Biochemist: A phenylalanine in a loop stands out among the charged residues at this site on PncC, a nicotinamide-nucleotide amidohydrolase from Alphaproteobacteria.

The target is: MNVTDLLDEAKRLGVMIATAESCTGGMVAAALTDIPGSSAVVERSFVTYTNRAKQEMLGVKPTTLDAVGAVSEEVALEMAEGALAHAPVHLTVSITGIAGPGGSEFKPEGRVCFGLAGSGLPTTTETIEFGALGRDQVRLAARDHALKLLQTGLSRIAENQGG

The starting nanobody, numbered sequentially rather than by an antibody scheme, is: QLQLVETGGGLVKPGGSLRLSCVVSGFRVSLYSMAWVRQAPGKELEWVSDINGRTLKTYYADSVKGRFTISTDNAKNTLYLQMSSLKPEDTAVYYCAREKYGPYPNEVYWGQGTQVTVSS

Structure prediction before any mutation:
């Protein structure tokens, strides 16, 4: 993934980005901000590592967390939409998953759920089973996939602008 | 009061089949994600399968994929695990489970379990 190209496309489109991270711990934001000048298009990141943080920072509903758990497409949707609502941005990606080591008693290591939200776009969600790759590799895979989703979001925005 | 009660375990020969049932009271299976987990003697808990009760999306461990089917019956408020082509390595206590919401995640509601023994 070429992050410089992603940021250049966001600049061209006038798109501001935020991230809503859990298991990646800020790694998506770090990858974006590693590029000099990224503040032109990267507004903020929400690192919501606990269920309480997801509720307080992003407005994730306690009833959703109770019904389907933090690692779910429903919570990923609420995180991405929450980031879009709580920041002056046009495009957000959310990441919530189980990096390991090991899984929970209820869900396996390597399950990661993603949300992609944008102004005027329907929010999409996705579950990827990365498998028991180990904590570092699951987190890296999740980061890279989130960057690909941001690319997808920019393409969708470009199409709407008459691209 | 939340209660999950597993039944349907037993002794079966390799290649056989069993259906496990988890009768739920205190919440509707149609509104929650639920799982089957198992613990073989001397081993850690192993995730087997889970289902989103709202969307009916299902997930399976590689070791059981193609042999086990998770499902719900909303009228009976019951979660099932249909097991076929059973192997000796499937021998375990099987639990149904639901994640417990709270400020500190990783807590689970679960039952007492039901023993499955696969042996010649």

Structural biologist: Every structure and effect here is predicted, and none rests on binding measurements.

Biochemist: What does Y59H+R98F do, in CDR2 and CDR3?

Structural biologist: Predicted binding is far weaker. Binder Tyr59 originally lies against target Arg111 and Thr127, while binder Arg98 pairs with target Asp66. The variant cannot be placed reliably, and neither substitution can be singled out.

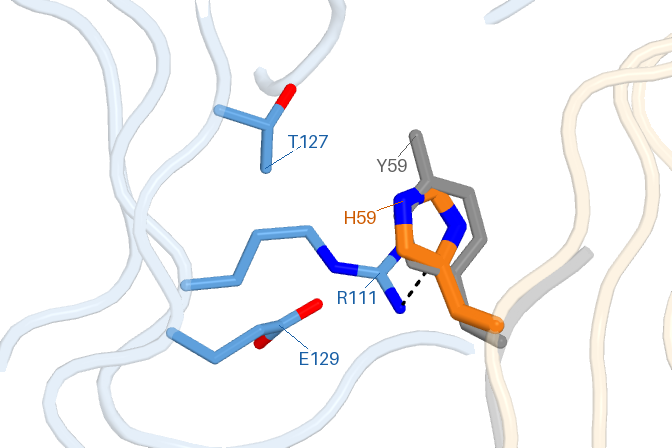
Y59H near target Arg111, Thr127 and Glu129, with the old side chain gray, the new one orange and target residues blue. Each close-up shows one of several predicted models, with close polar atoms joined by dashes; the text counts only contacts that most of the models share.

Biochemist: And D50Y+A97L+Y101N, in the same loops?

Structural biologist: It scores far below the start, with no dependable pose. It removes binder Asp50, which forms a salt bridge with target Arg111, and binder Tyr101, which hydrogen-bonds to target Gln55 and covers Leu65 and Asp66. Binder Ala97 only grazes target Phe106.

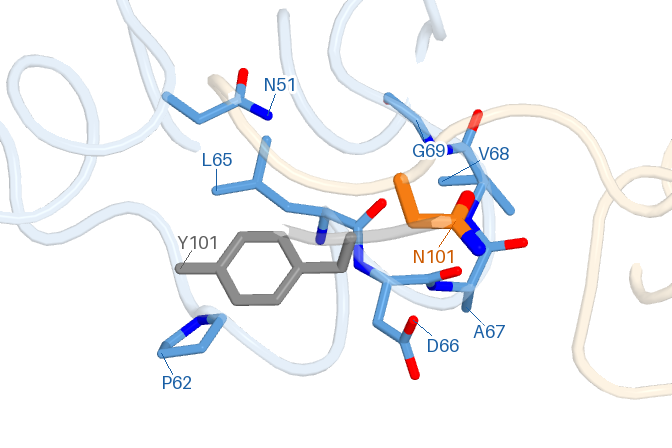
Y101N, overlaid on the earlier pose, near target Leu65 and Asp66.

Biochemist: What about R54V+E99Y+G102H?

Structural biologist: That is expected to reduce affinity. Binder Glu99 rests on target Phe106, whereas tyrosine meets target Glu105 instead. Binder positions 54 and 102 lose their faint contacts.

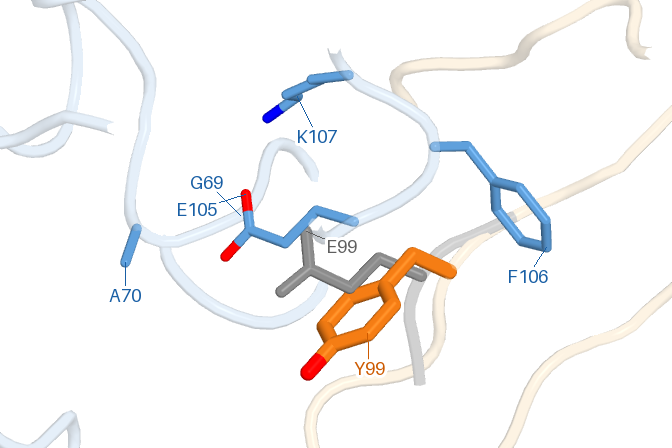
E99Y beside target Glu105 and Phe106.

Biochemist: And Y59E alone?

Structural biologist: It is predicted to be very harmful, leaving the pose uncertain. Glutamate could in principle pair with target Arg111, so I infer that this spot needs tyrosine's broad ring more than an opposite charge.

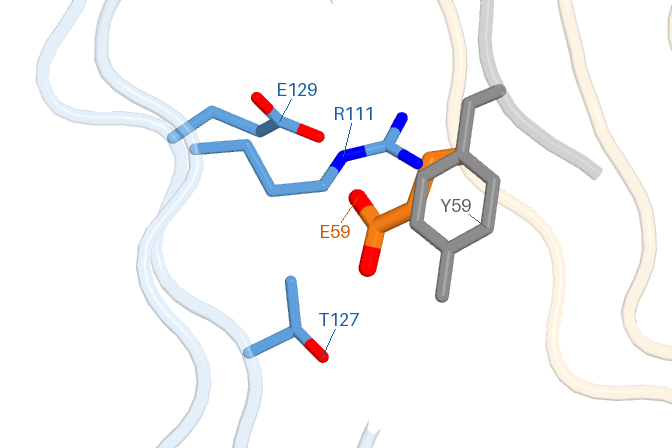
Y59E near target Arg111, Thr127 and Glu129.

Biochemist: How does D50N+Y101H fare?

Structural biologist: It scores far below the start. Binder Asn50 keeps a hydrogen bond to target Arg111 but loses the charge pairing. Binder His101 meets target Gly69 and Glu105, abandoning tyrosine's partners. Either loss could matter.

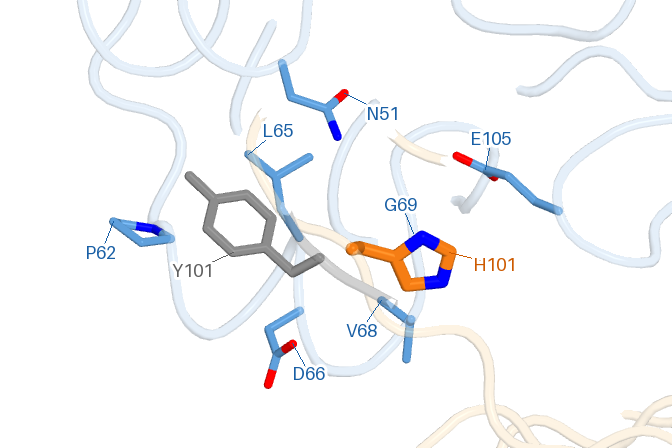
Y101H with target Leu65, Asp66, Gly69 and Glu105.

Biochemist: And D50N+N52Y+Y101F?

Structural biologist: Predicted binding is much weaker, with no trustworthy placement. The binder gives up Asp50's charge, Tyr101's hydroxyl and the Asn52 amide that hydrogen-bonds to target Glu74.

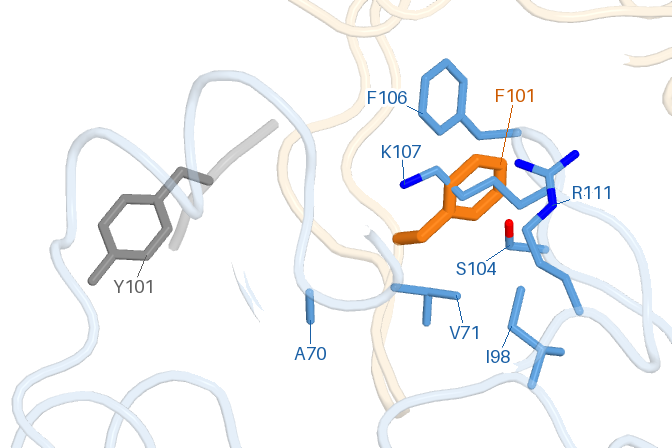
Y101F, overlaid on the earlier pose, with target Ala70, Phe106 and Arg111.

Biochemist: What does K100R do in CDR3?

Structural biologist: It is expected to enhance affinity, and the variant becomes the incumbent, the basis for further substitutions. Binder Lys100 has no lasting contact, but arginine leans on target Asp66 and forms a salt bridge. Both are positive, so arginine's reach and forked tip probably matter. Binder Glu99 also gains packing and a hydrogen bond with target Glu105.

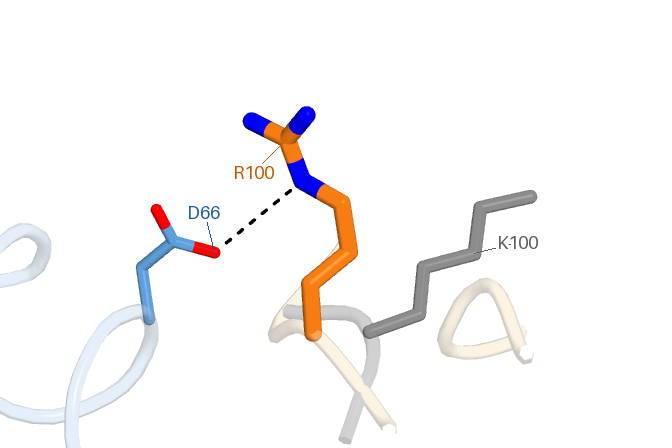
K100R beside target Asp66.

Biochemist: And R98W nearby?

Structural biologist: It is predicted to be harmless but no help, so the incumbent stays. Tryptophan brushes target Phe106 and forfeits the salt bridge to target Asp66, while binder Glu99 loses its packing against target Glu105. Perhaps binder Arg100 makes that bridge dispensable.

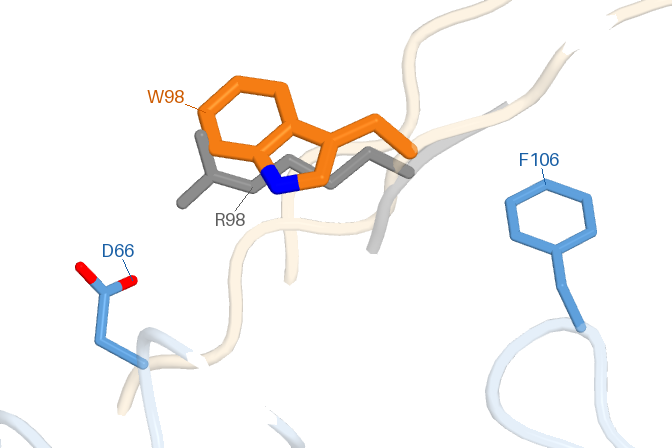
R98W with target Asp66 and Phe106.

Biochemist: What of V29I+V108T, in CDR1 and CDR3?

Structural biologist: The pair scores below the incumbent. Binder position 29 has no stable contact either way, but Thr108 loses valine's contact with target Phe106. A polar group may suit that ring poorly. Binder Tyr101 regains its intermittent hydrogen bond to target Gln55, without making up the difference.

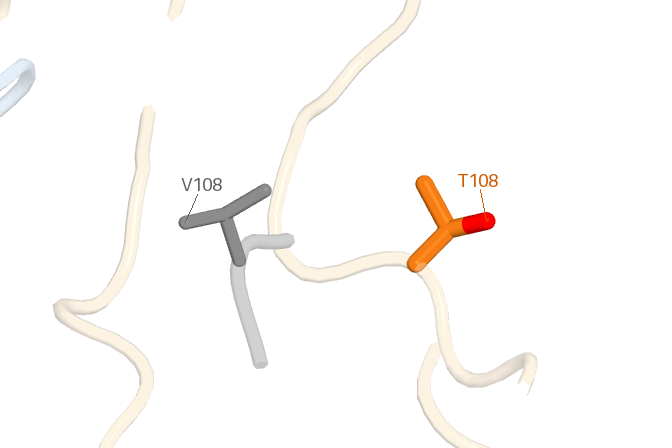
V108T, with the old binder overlaid on the new pose and no target residue close enough to draw.

Biochemist: And D50Y by itself?

Structural biologist: Predicted binding is far weaker, and no convincing pose emerges. This isolates binder Asp50, suggesting that a bulky neutral ring cannot replace a small acid opposite target Arg111.

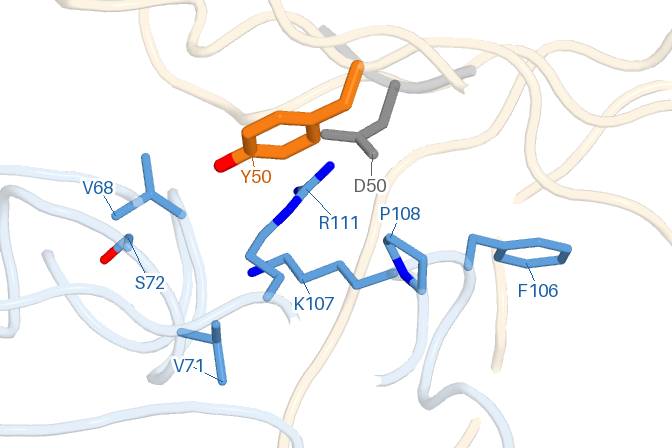
D50Y near target Phe106, Pro108 and Arg111.

Biochemist: How about N52L, also in CDR2?

Structural biologist: It is expected to reduce affinity sharply. Leucine is close to asparagine in size but cannot hydrogen-bond to target Glu74. That loss is a plausible cause, though the variant's placement is unreliable.

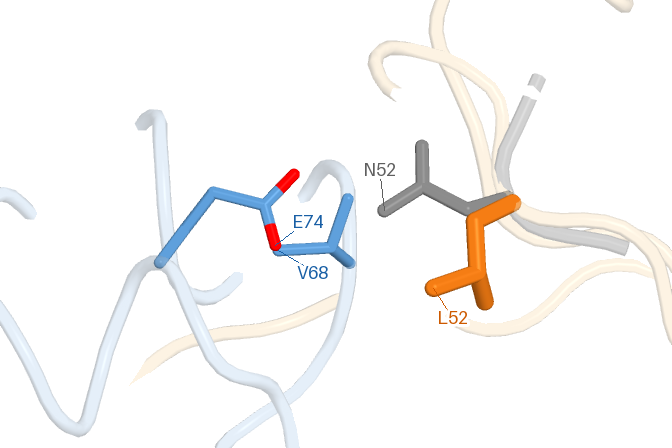
N52L, overlaid on the earlier pose, near target Val68 and Glu74.

Biochemist: And L31E+Y32P+D50F, across CDR1 and CDR2?

Structural biologist: Together they are predicted to be very harmful, with no settled pose. In the incumbent, binder Leu31 skims target Ala67, and binder Tyr32 covers target Asp66 and Ala67. Proline might distort CDR1, but losing binder Asp50 could suffice.

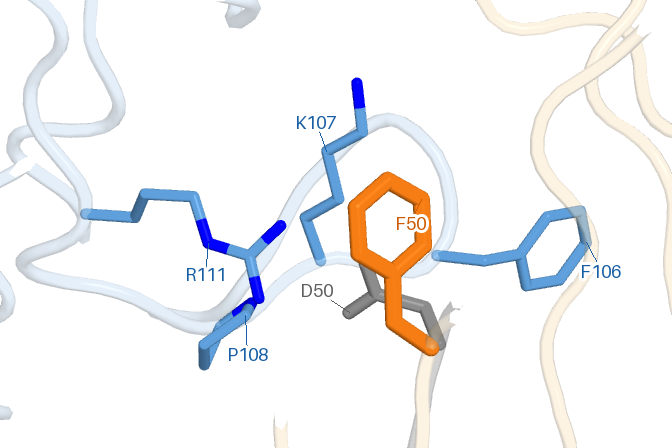
D50F, overlaid on the earlier pose, near target Phe106 and Arg111.

Biochemist: What happens with T55N+E99N+G102T?

Structural biologist: Predicted binding is stronger, and all three carry forward. Binder Asn99 trades glutamate's contacts for hydrogen bonds to the backbone of target Leu65 and Asp66. Binder Thr102 and Pro103 gain backbone hydrogen bonds to target Asn51, and Pro103 also to target Arg52. Binder Tyr101 bonds to target Gln55 again, although binder Arg100 loses its salt bridge. Binder position 55 still only grazes target Glu74. CDR3 seems to resettle, but no substitution earns individual credit.

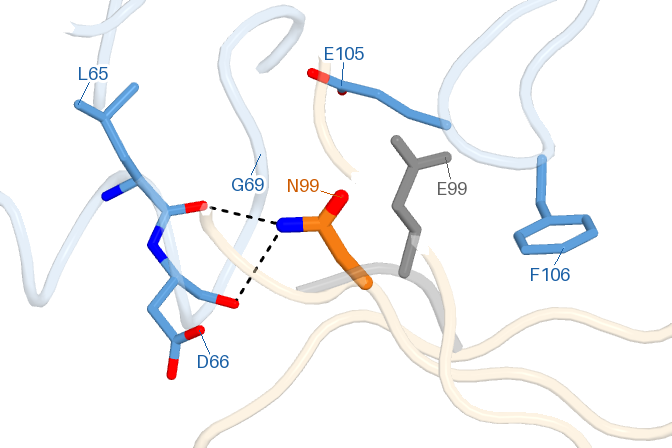
E99N among target Leu65, Asp66, Glu105 and Phe106.

Biochemist: And K57R+N99H?

Structural biologist: That scores below the new incumbent. Binder Arg57 preserves lysine's salt bridge to target Glu73. Binder His99 swaps asparagine's hydrogen bonds for packing against target Glu105 and Phe106. The backbone bonds to target Asn51 also vanish, as does binder Ser33's contact with target Val68. I suspect the histidine, though it is not isolated.

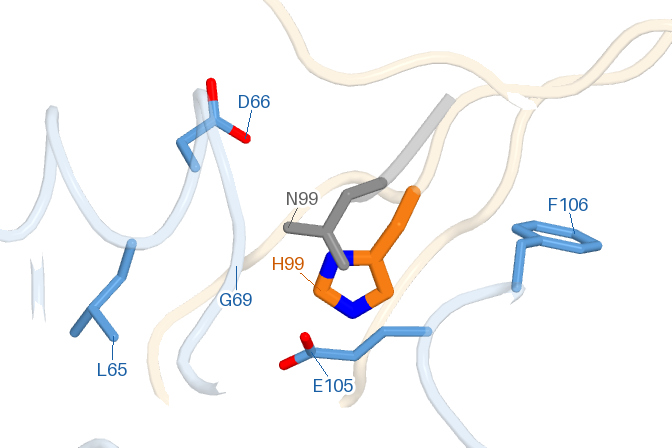
N99H among target Leu65, Asp66, Glu105 and Phe106.

Biochemist: What about N52L+Y101T?

Structural biologist: Predicted binding is far weaker, with the pose unresolved. Threonine seems too short to span target Asn51, Gln55, Leu65 and Asp66 as tyrosine does. However, N52L alone is already predicted to be very harmful, so threonine's share is unknown.

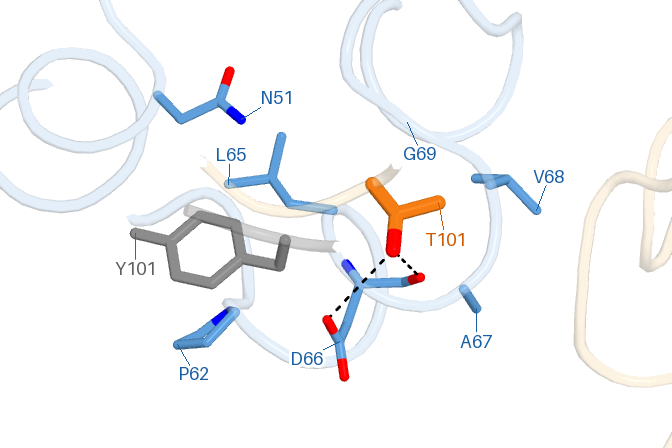
Y101T near target Asn51, Leu65 and Asp66.

Biochemist: And R98M+V108A, both in CDR3?

Structural biologist: The pair is predicted to be helpful and is kept. Binder Met98 leaves target Asp66 and lightly touches target Phe106, against which binder Ala108 still packs. Binder Arg100 recovers its salt bridge to target Asp66, perhaps because the arginines no longer compete. Hydrogen bonds to target Leu65 and Asn51 are lost, so the contacts only partly explain the gain.

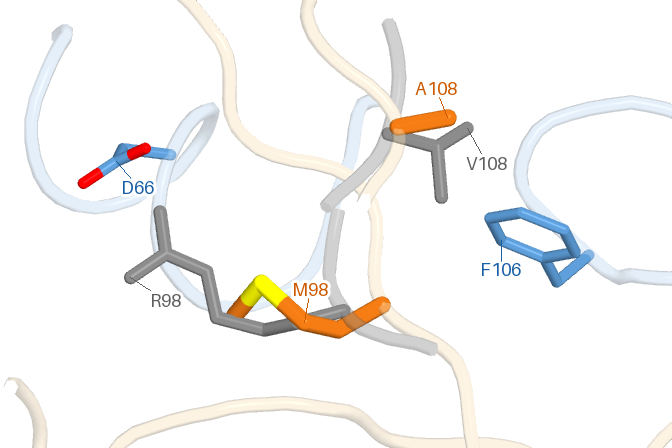
R98M+V108A with target Asp66 and Phe106.

Biochemist: Which design is best overall?

Structural biologist: That one, carrying T55N+R98M+E99N+K100R+G102T+V108A. It scores far above the start, with a confidently predicted interface.

Its sequence is: QLQLVETGGGLVKPGGSLRLSCVVSGFRVSLYSMAWVRQAPGKELEWVSDINGRNLKTYYADSVKGRFTISTDNAKNTLYLQMSSLKPEDTAVYYCAMNRYTPYPNEAYWGQGTQVTVSS

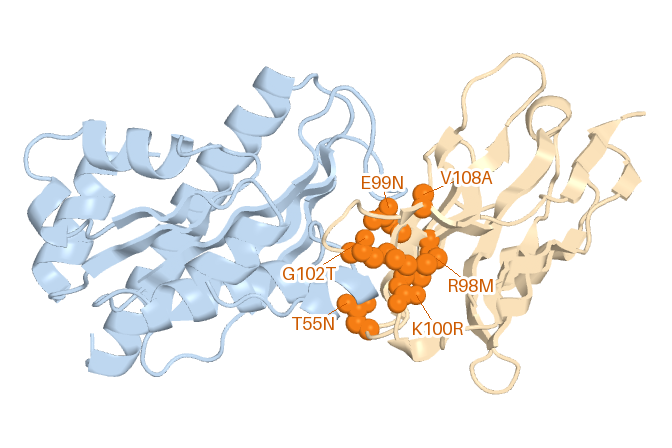
The final complex, with the target pale blue, the binder pale orange and side chains that differ from the start as orange spheres.

Biochemist: So what does this target want from a binder?

Structural biologist: In the binder's CDR2, the predictions favor a small acid at 50 and tyrosine at 59, both against target Arg111, plus an amide at 52 for target Glu74. In CDR3, they favor arginine at 100 for target Asp66. Less certainly, since the evidence comes from combined substitutions, they favor binder Tyr101 along target Gln55, Leu65 and Asp66, a small neutral polar residue at binder position 99, and a small nonpolar one at 108 facing target Phe106. Binder position 98 appears to need no charge once Arg100 is present.

They argue against giving the binder rings at 50 or 99, leucine at 52 or glutamate at 59, and against replacing its Tyr101.